A phenylalanine sits on a helix beside an exposed β-strand in the target, an ATP-binding protein from Ferrimicrobium. The binder is a nanobody whose CDR2 reaches this ring. All structures and binding effects here come from computer prediction and have not been measured.

Target: MEIRIGLGDAMREIEVEMDEGTDQAKVIDEFSKAQAAKESLWWLTDRKGKKVGVPVDKILFIEVGPNKEQRKVGFSA

Starting nanobody: QVQLQESGGGLVQAGGSLRLSCAASGSTFPIYSMGWYRQAPGKQREFVAISIGRVPIYAGSVKGRFTISRDNAKNTVYLQMNSLEPEDTAVYYCNVEVAGTSYWGQGTQVTVSA

A model of the two together, with the target as the first chain:
């Protein structure tokens, strides 16, 4: 799963390749919680286990790739 | 309680644009999130976009072609869809969360012809 993060200058993006088992709905929920808690960094772990910290206040948008279990996104509530 | 009214769907040629709207009524609490999902024929429903806080979240499949926005005074969410492709053909569903409860619209058909 690929996550793309648009940064404050609108001309820059960060791409993070997540492990194939990553759940799209969980990524959305974790980012939403980090944003609500006003955390300085949103932490991601890429498929190689490296941690990536992204300054939340610099983020303009996030794109989250699909996973194999699309039904979970629509019915997890 | 909460009722959702979707609009803005229709038939459009590839490369065209549409703007979907979803108005929520009947809520006595602030709306937590408003978003869009879609279901193409023969496929499972998939995430498109959601507005929860300051930062919008999109499915990678829309690649900056779609923009979600929201008018909290009207309890209405919009999806601006540009550069439409035949693969965007689907029923688009509004989803809203209020006070821990999730609500779904009836869906609006978007058809993109080559």

Numbering runs sequentially along each chain, without an antibody scheme. Initially, binder Pro56, Tyr58 and Gly60 form backbone hydrogen bonds with target strand residues Ile62 and Val64, while binder Val55 and Ile57 touch the ring, Phe31. Each variant changes the working design, the best nanobody so far.

## Position 57

Q: What does Ile57Gly do in CDR2?

A: Predicted affinity is far lower. Ile57 packs against target Ile28, Phe31 and Ile62, bridging helix and strand, whereas the variant cannot be placed reliably. Glycine probably leaves that hydrophobic surface uncovered and loosens the backbone.

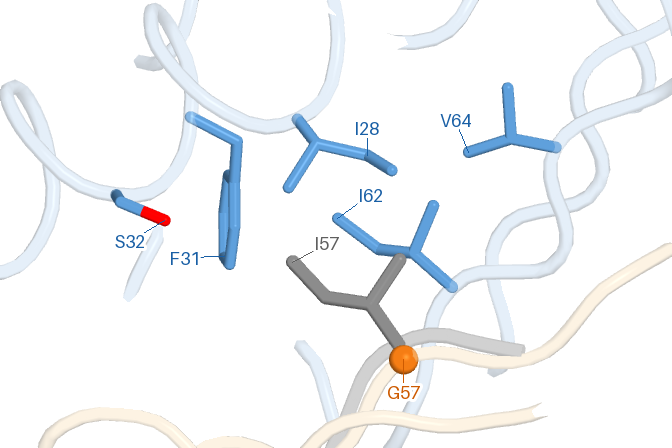
Ile57Gly overlaid on the earlier pose near target Ile28, Phe31 and Ile62, with the old side chain gray, the new orange and the target blue. These views use one predicted model apiece and draw its polar contacts as dashes; the discussion ignores those that don't recur across predictions.

## Positions 50, 53, 57 and 58

Q: How do Ile50Tyr, Gly53Asn, Ile57Met and Tyr58Phe fare together?

A: They are predicted to weaken binding greatly, leaving the pose uncertain. Tyrosine may crowd target Ile28, which Ile50 only grazes, or methionine may fit Ile57's niche poorly; their effects cannot be separated.

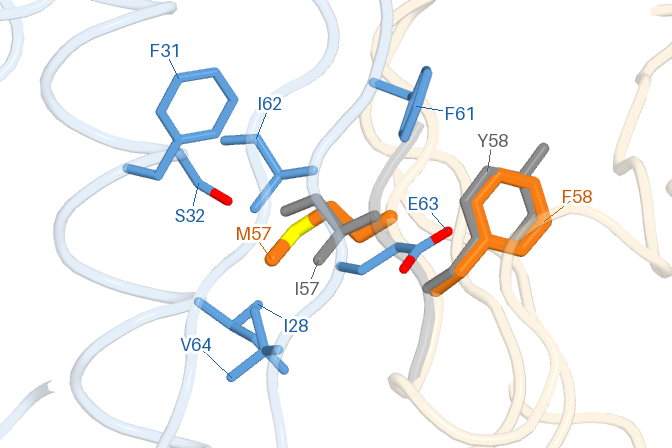
Ile57Met and Tyr58Phe overlaid on the earlier pose near target Ile28, Phe31 and Phe61.

## Position 53

Q: What about Gly53Asn alone?

A: Predicted affinity is higher, and Asn53 joins the working design. Like glycine, it merely brushes target Gln35, so the benefit may be indirect. Binder Ile52 gains packing against Phe31 and Gln35, and Phe47 against Val64, although Arg54 loses hydrogen bonds to the target backbone and Val55 leaves Ile59.

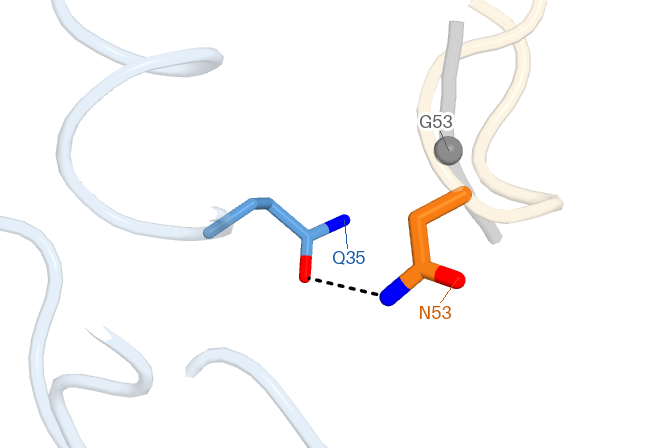
Gly53Asn beside target Gln35.

## Positions 32, 50, 57 and 59

Q: What follows from Tyr32His, Ile50Ser, Ile57Lys and Ala59Pro?

A: Predicted affinity drops sharply, and no dependable pose emerges. The set removes two isoleucines that pack on target Ile28, along with a tyrosine that hydrogen-bonds to the target's Ser32 backbone. Lysine's charge seems ill suited to the hydrophobic patch, though any of the substitutions could contribute.

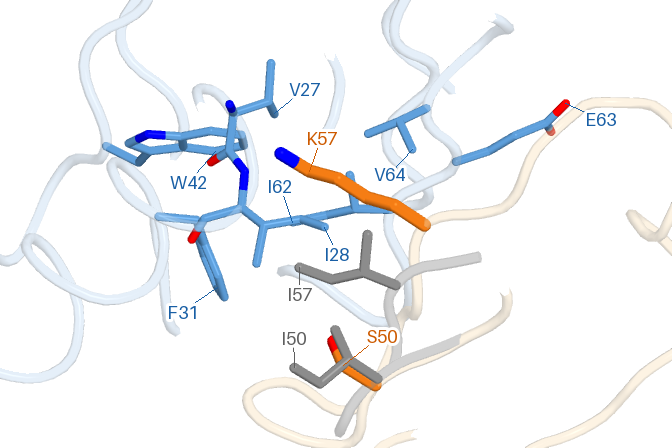
Ile57Lys and Ile50Ser overlaid on the earlier pose near target Ile28, Phe31 and Ile62.

## Position 58

Q: Does Tyr58Phe matter by itself?

A: Predicted affinity is essentially unchanged, so the working design keeps tyrosine. Both residues bond to target Ile62 and Val64 through the backbone, suggesting the hydroxyl is dispensable. Elsewhere, binder Lys63 gains a salt bridge with target Glu13, while Ile52 loses its backbone hydrogen bond to Gln35.

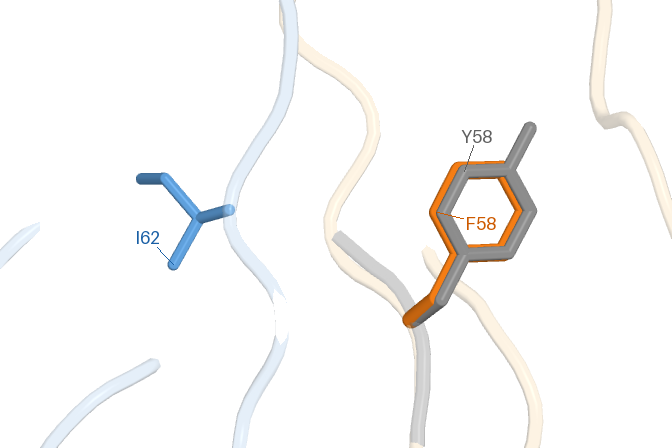
Tyr58Phe beside target Ile62.

## Positions 32, 50, 56 and 58

Q: What happens with Tyr32Lys, Ile50Phe, Pro56Val and Tyr58Asp?

A: Binding is predicted to weaken severely, with no trustworthy placement. Pro56 had packed against target Leu60 and Phe61, and both it and Tyr58 paired with the strand. Aspartate favors strands poorly and may disturb that pairing, but it is not tested alone.

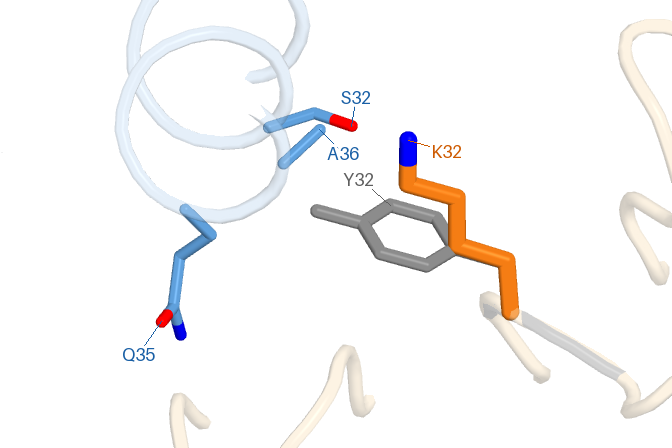
Tyr32Lys overlaid on the earlier pose near target Ser32, Gln35 and Ala36.

## Position 52

Q: How does Ile52Gln fare in CDR2?

A: Predicted affinity is much lower. Ile52 lies against Phe31, Ser32 and Gln35 on the target helix, while the glutamine variant has no settled pose. A longer, polar side chain probably covers the ring less well than compact isoleucine.

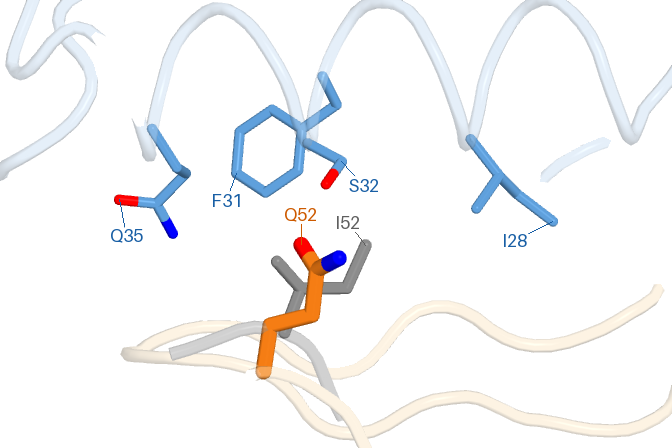
Ile52Gln overlaid on the earlier pose near target Phe31, Ser32 and Gln35.

## Position 55

Q: What is the effect of Val55His?

A: It is predicted to weaken binding substantially. Valine packs on target Phe31, but with histidine the nanobody's position becomes unclear. The bigger, more polar side chain may not fit this nonpolar spot.

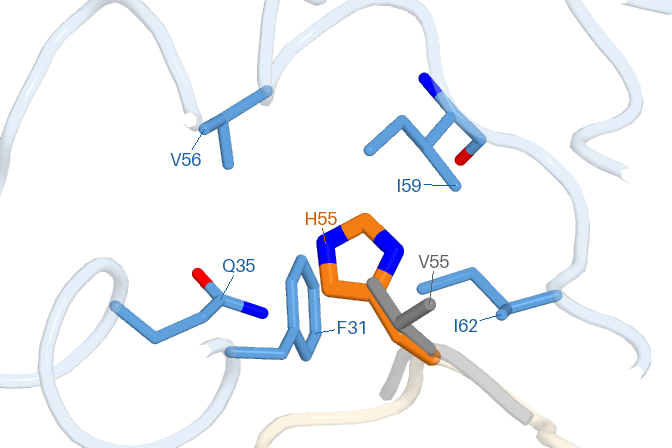
Val55His overlaid on the earlier pose near target Phe31, Ile59 and Ile62.

## Position 33

Q: What does Ser33Asn do in CDR1?

A: It is predicted to strengthen binding and is carried forward. Serine makes no lasting contact, whereas asparagine hydrogen-bonds to target Ser32, presumably thanks to its longer reach. The gain comes despite binder Tyr32 and Ile52 losing hydrogen bonds to target Ser32 and Gln35, respectively.

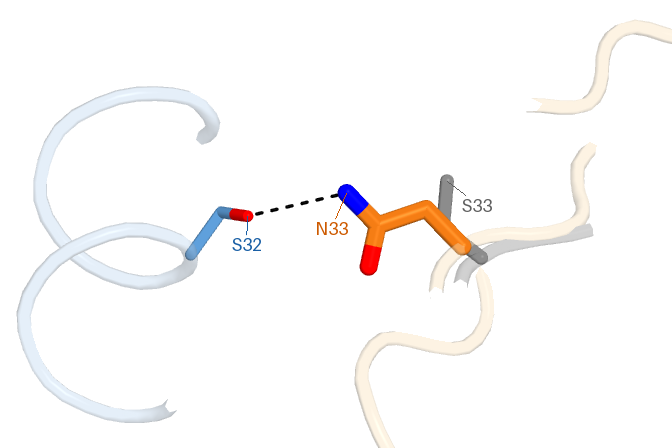
Ser33Asn beside target Ser32.

## Position 52 again

Q: What does Ile52Met bring?

A: Predicted affinity falls steeply. Methionine still touches target Ile28, Phe31 and Ser32 but loses Gln35. Binder Ile50, Pro56 and Lys63 also lose packing, and Lys63 approaches the like-charged target Arg4. Considering glutamine too, this position seems to need isoleucine's branched shape as well as hydrophobicity.

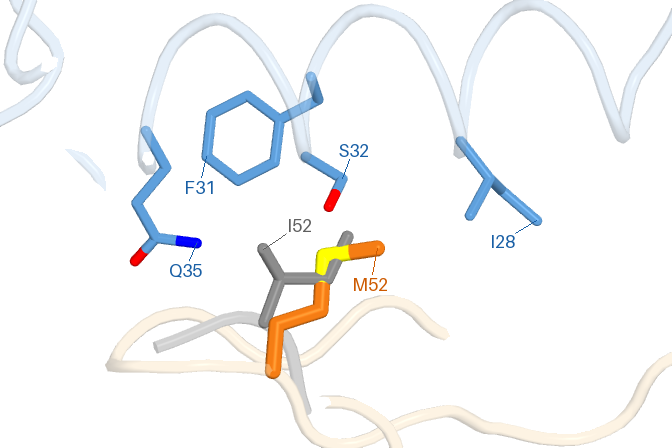
Ile52Met near target Ile28, Phe31, Ser32 and Gln35.

## Position 55 again

Q: How does Val55Leu compare?

A: Predicted affinity is lower. Leucine keeps valine's contacts with target Phe31 and Ile62 and adds Ile59, but neighboring Pro56 loses target Leu60. As with histidine, extra bulk may be the problem.

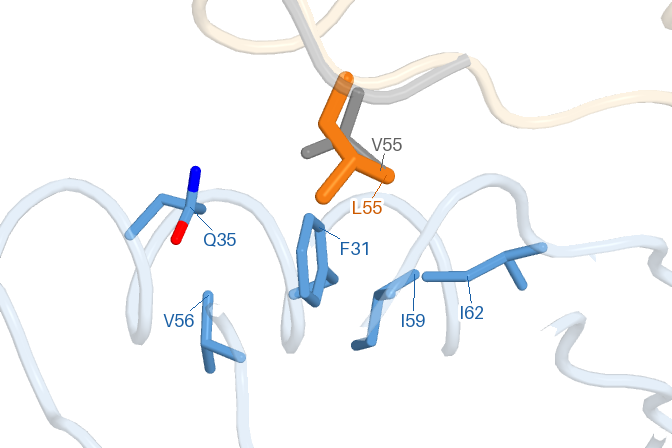
Val55Leu near target Phe31, Ile59 and Ile62.

## Positions 50, 53, 55 and 58

Q: What comes of Ile50Trp, Asn53Tyr, Val55Tyr and Tyr58Val?

A: Predicted binding is far weaker, and the pose is unresolved. Large rings replace the compact side chains touching target Ile28, Phe31 and Ile62. Crowding is plausible, although no single substitution can be blamed.

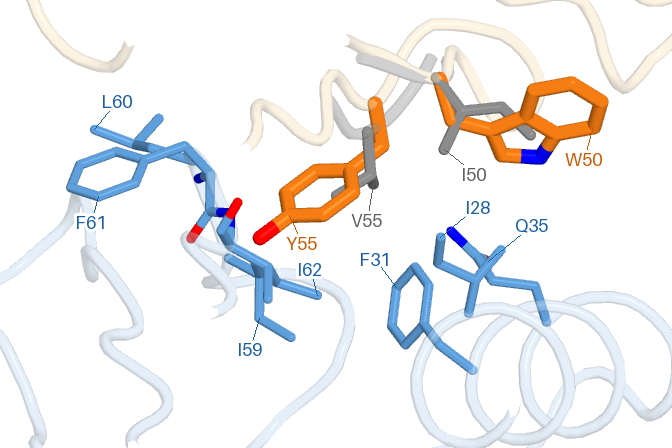
Val55Tyr and Ile50Trp overlaid on the earlier pose near target Ile28, Phe31 and Ile62.

## Positions 33, 53, 99 and 102

Q: What results from Asn33Ser and Asn53Gly, plus Ala99Arg and Ser102Gln in CDR3?

A: Predicted affinity is much lower. The pose shifts, position 33 loses its hydrogen bond to target Ser32, and packing on Ile28, Gln35 and Phe61 is reduced. Neither CDR3 position makes steady contact before or after. Undoing both earlier gains is a likely cause, though a CDR3 effect remains possible.

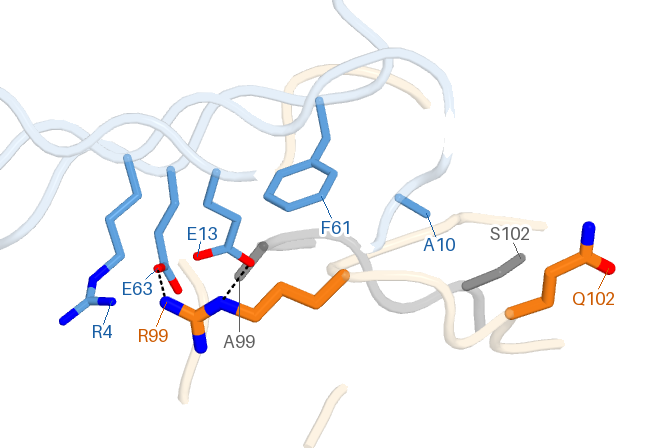
Ala99Arg and Ser102Gln, with the old binder overlaid on the new pose, near target Arg4, Glu13, Phe61 and Glu63.

## Position 33 again

Q: What does Asn33Asp change?

A: It is predicted to weaken binding greatly. Asparagine hydrogen-bonds to target Ser32, while the aspartate variant finds no convincing pose. Their shapes are similar, so the negative charge or the loss of a hydrogen-bond donor is probably responsible.

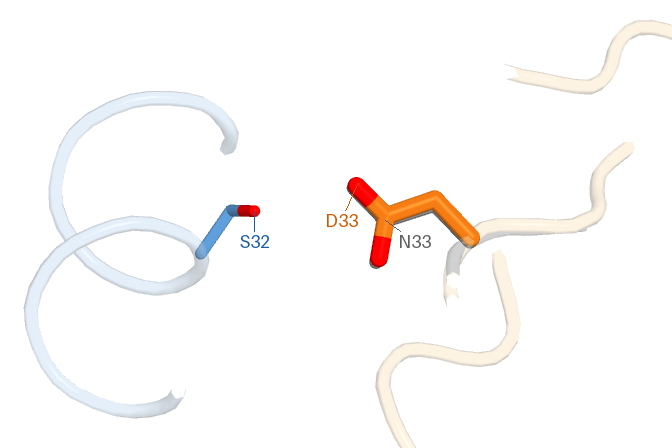
Asn33Asp overlaid on the earlier pose beside target Ser32.

## Position 32

Q: How does Tyr32Asn fare in CDR1?

A: Predicted affinity stays about the same, and the working design is retained. Since Asn33 arrived, binder Tyr32 has had no persistent target contact, and its replacement makes none either.

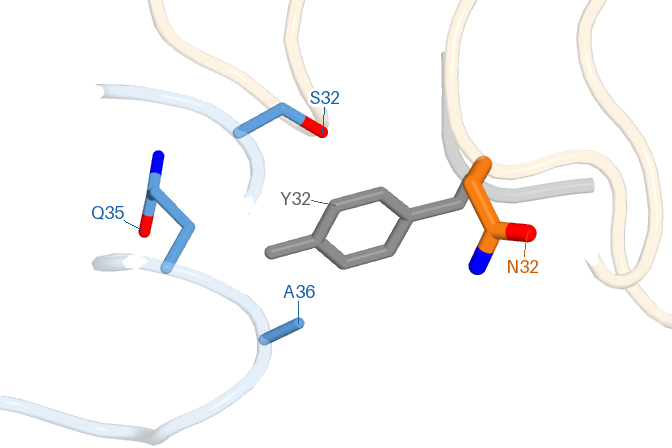
Tyr32Asn near target Ser32, Gln35 and Ala36.

## Positions 29, 32, 56 and 58

Q: What do Phe29Ser, Tyr32Ser, Pro56Ile and Tyr58Phe do together?

A: Predicted affinity is higher, and all four enter the working design. The CDR1 positions make no steady contact before or after. Ile56 gives up proline's packing on target Leu60 and Phe61 but adds a backbone hydrogen bond with Leu60, plausibly because it has the backbone NH that proline lacks. Phe58 keeps the strand pairing and packs against target Phe61 and Glu63, while binder Ile52 and Asn53 gain hydrogen bonds to Gln35. Tyr58Phe alone made little difference earlier, so longer strand pairing is an attractive explanation, but credit belongs to the set.

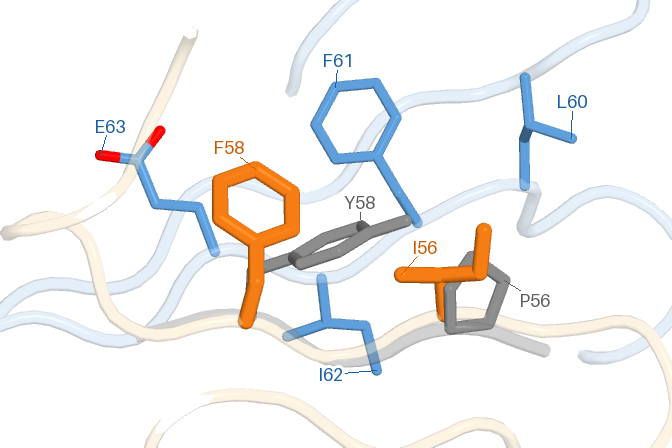
Tyr58Phe and Pro56Ile along target Leu60, Phe61, Ile62 and Glu63.

## What the target wants

The best design carries Phe29Ser, Tyr32Ser, Ser33Asn, Gly53Asn, Pro56Ile and Tyr58Phe. Its predicted affinity is far higher than the starting nanobody's, and its interface is modelled with confidence.

Final nanobody: QVQLQESGGGLVQAGGSLRLSCAASGSTSPISNMGWYRQAPGKQREFVAISINRVIIFAGSVKGRFTISRDNAKNTVYLQMNSLEPEDTAVYYCNVEVAGTSYWGQGTQVTVSA

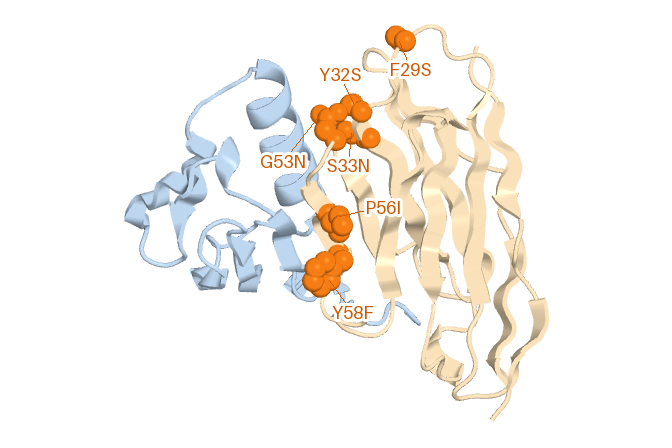
The whole final complex, with the target pale blue, the binder pale orange and side chains that differ from the start as orange spheres.

The predictions favor a binder that extends the target's sheet, with backbone hydrogen bonds from positions 56, 58 and 60 to target Leu60, Ile62 and Val64. Isoleucine at 56 and an aromatic ring at 58 suit this arrangement.

They also favor compact, branched hydrophobic side chains between helix and strand: binder Ile52 and Val55 against target Phe31, and Ile57 against Ile28, Ile62 and Val64, supported by Phe47 and Ile50. At the polar rim, neutral amides work well, with binder Asn33 bonding to target Ser32 and Asn53 to Gln35. Binder Arg54 adds hydrogen bonds to the target backbone, while position 32 tolerates smaller residues once Asn33 is present.

The predictions argue against glycine at 57, longer unbranched side chains at 52, extra bulk at 55 and a negative charge at 33.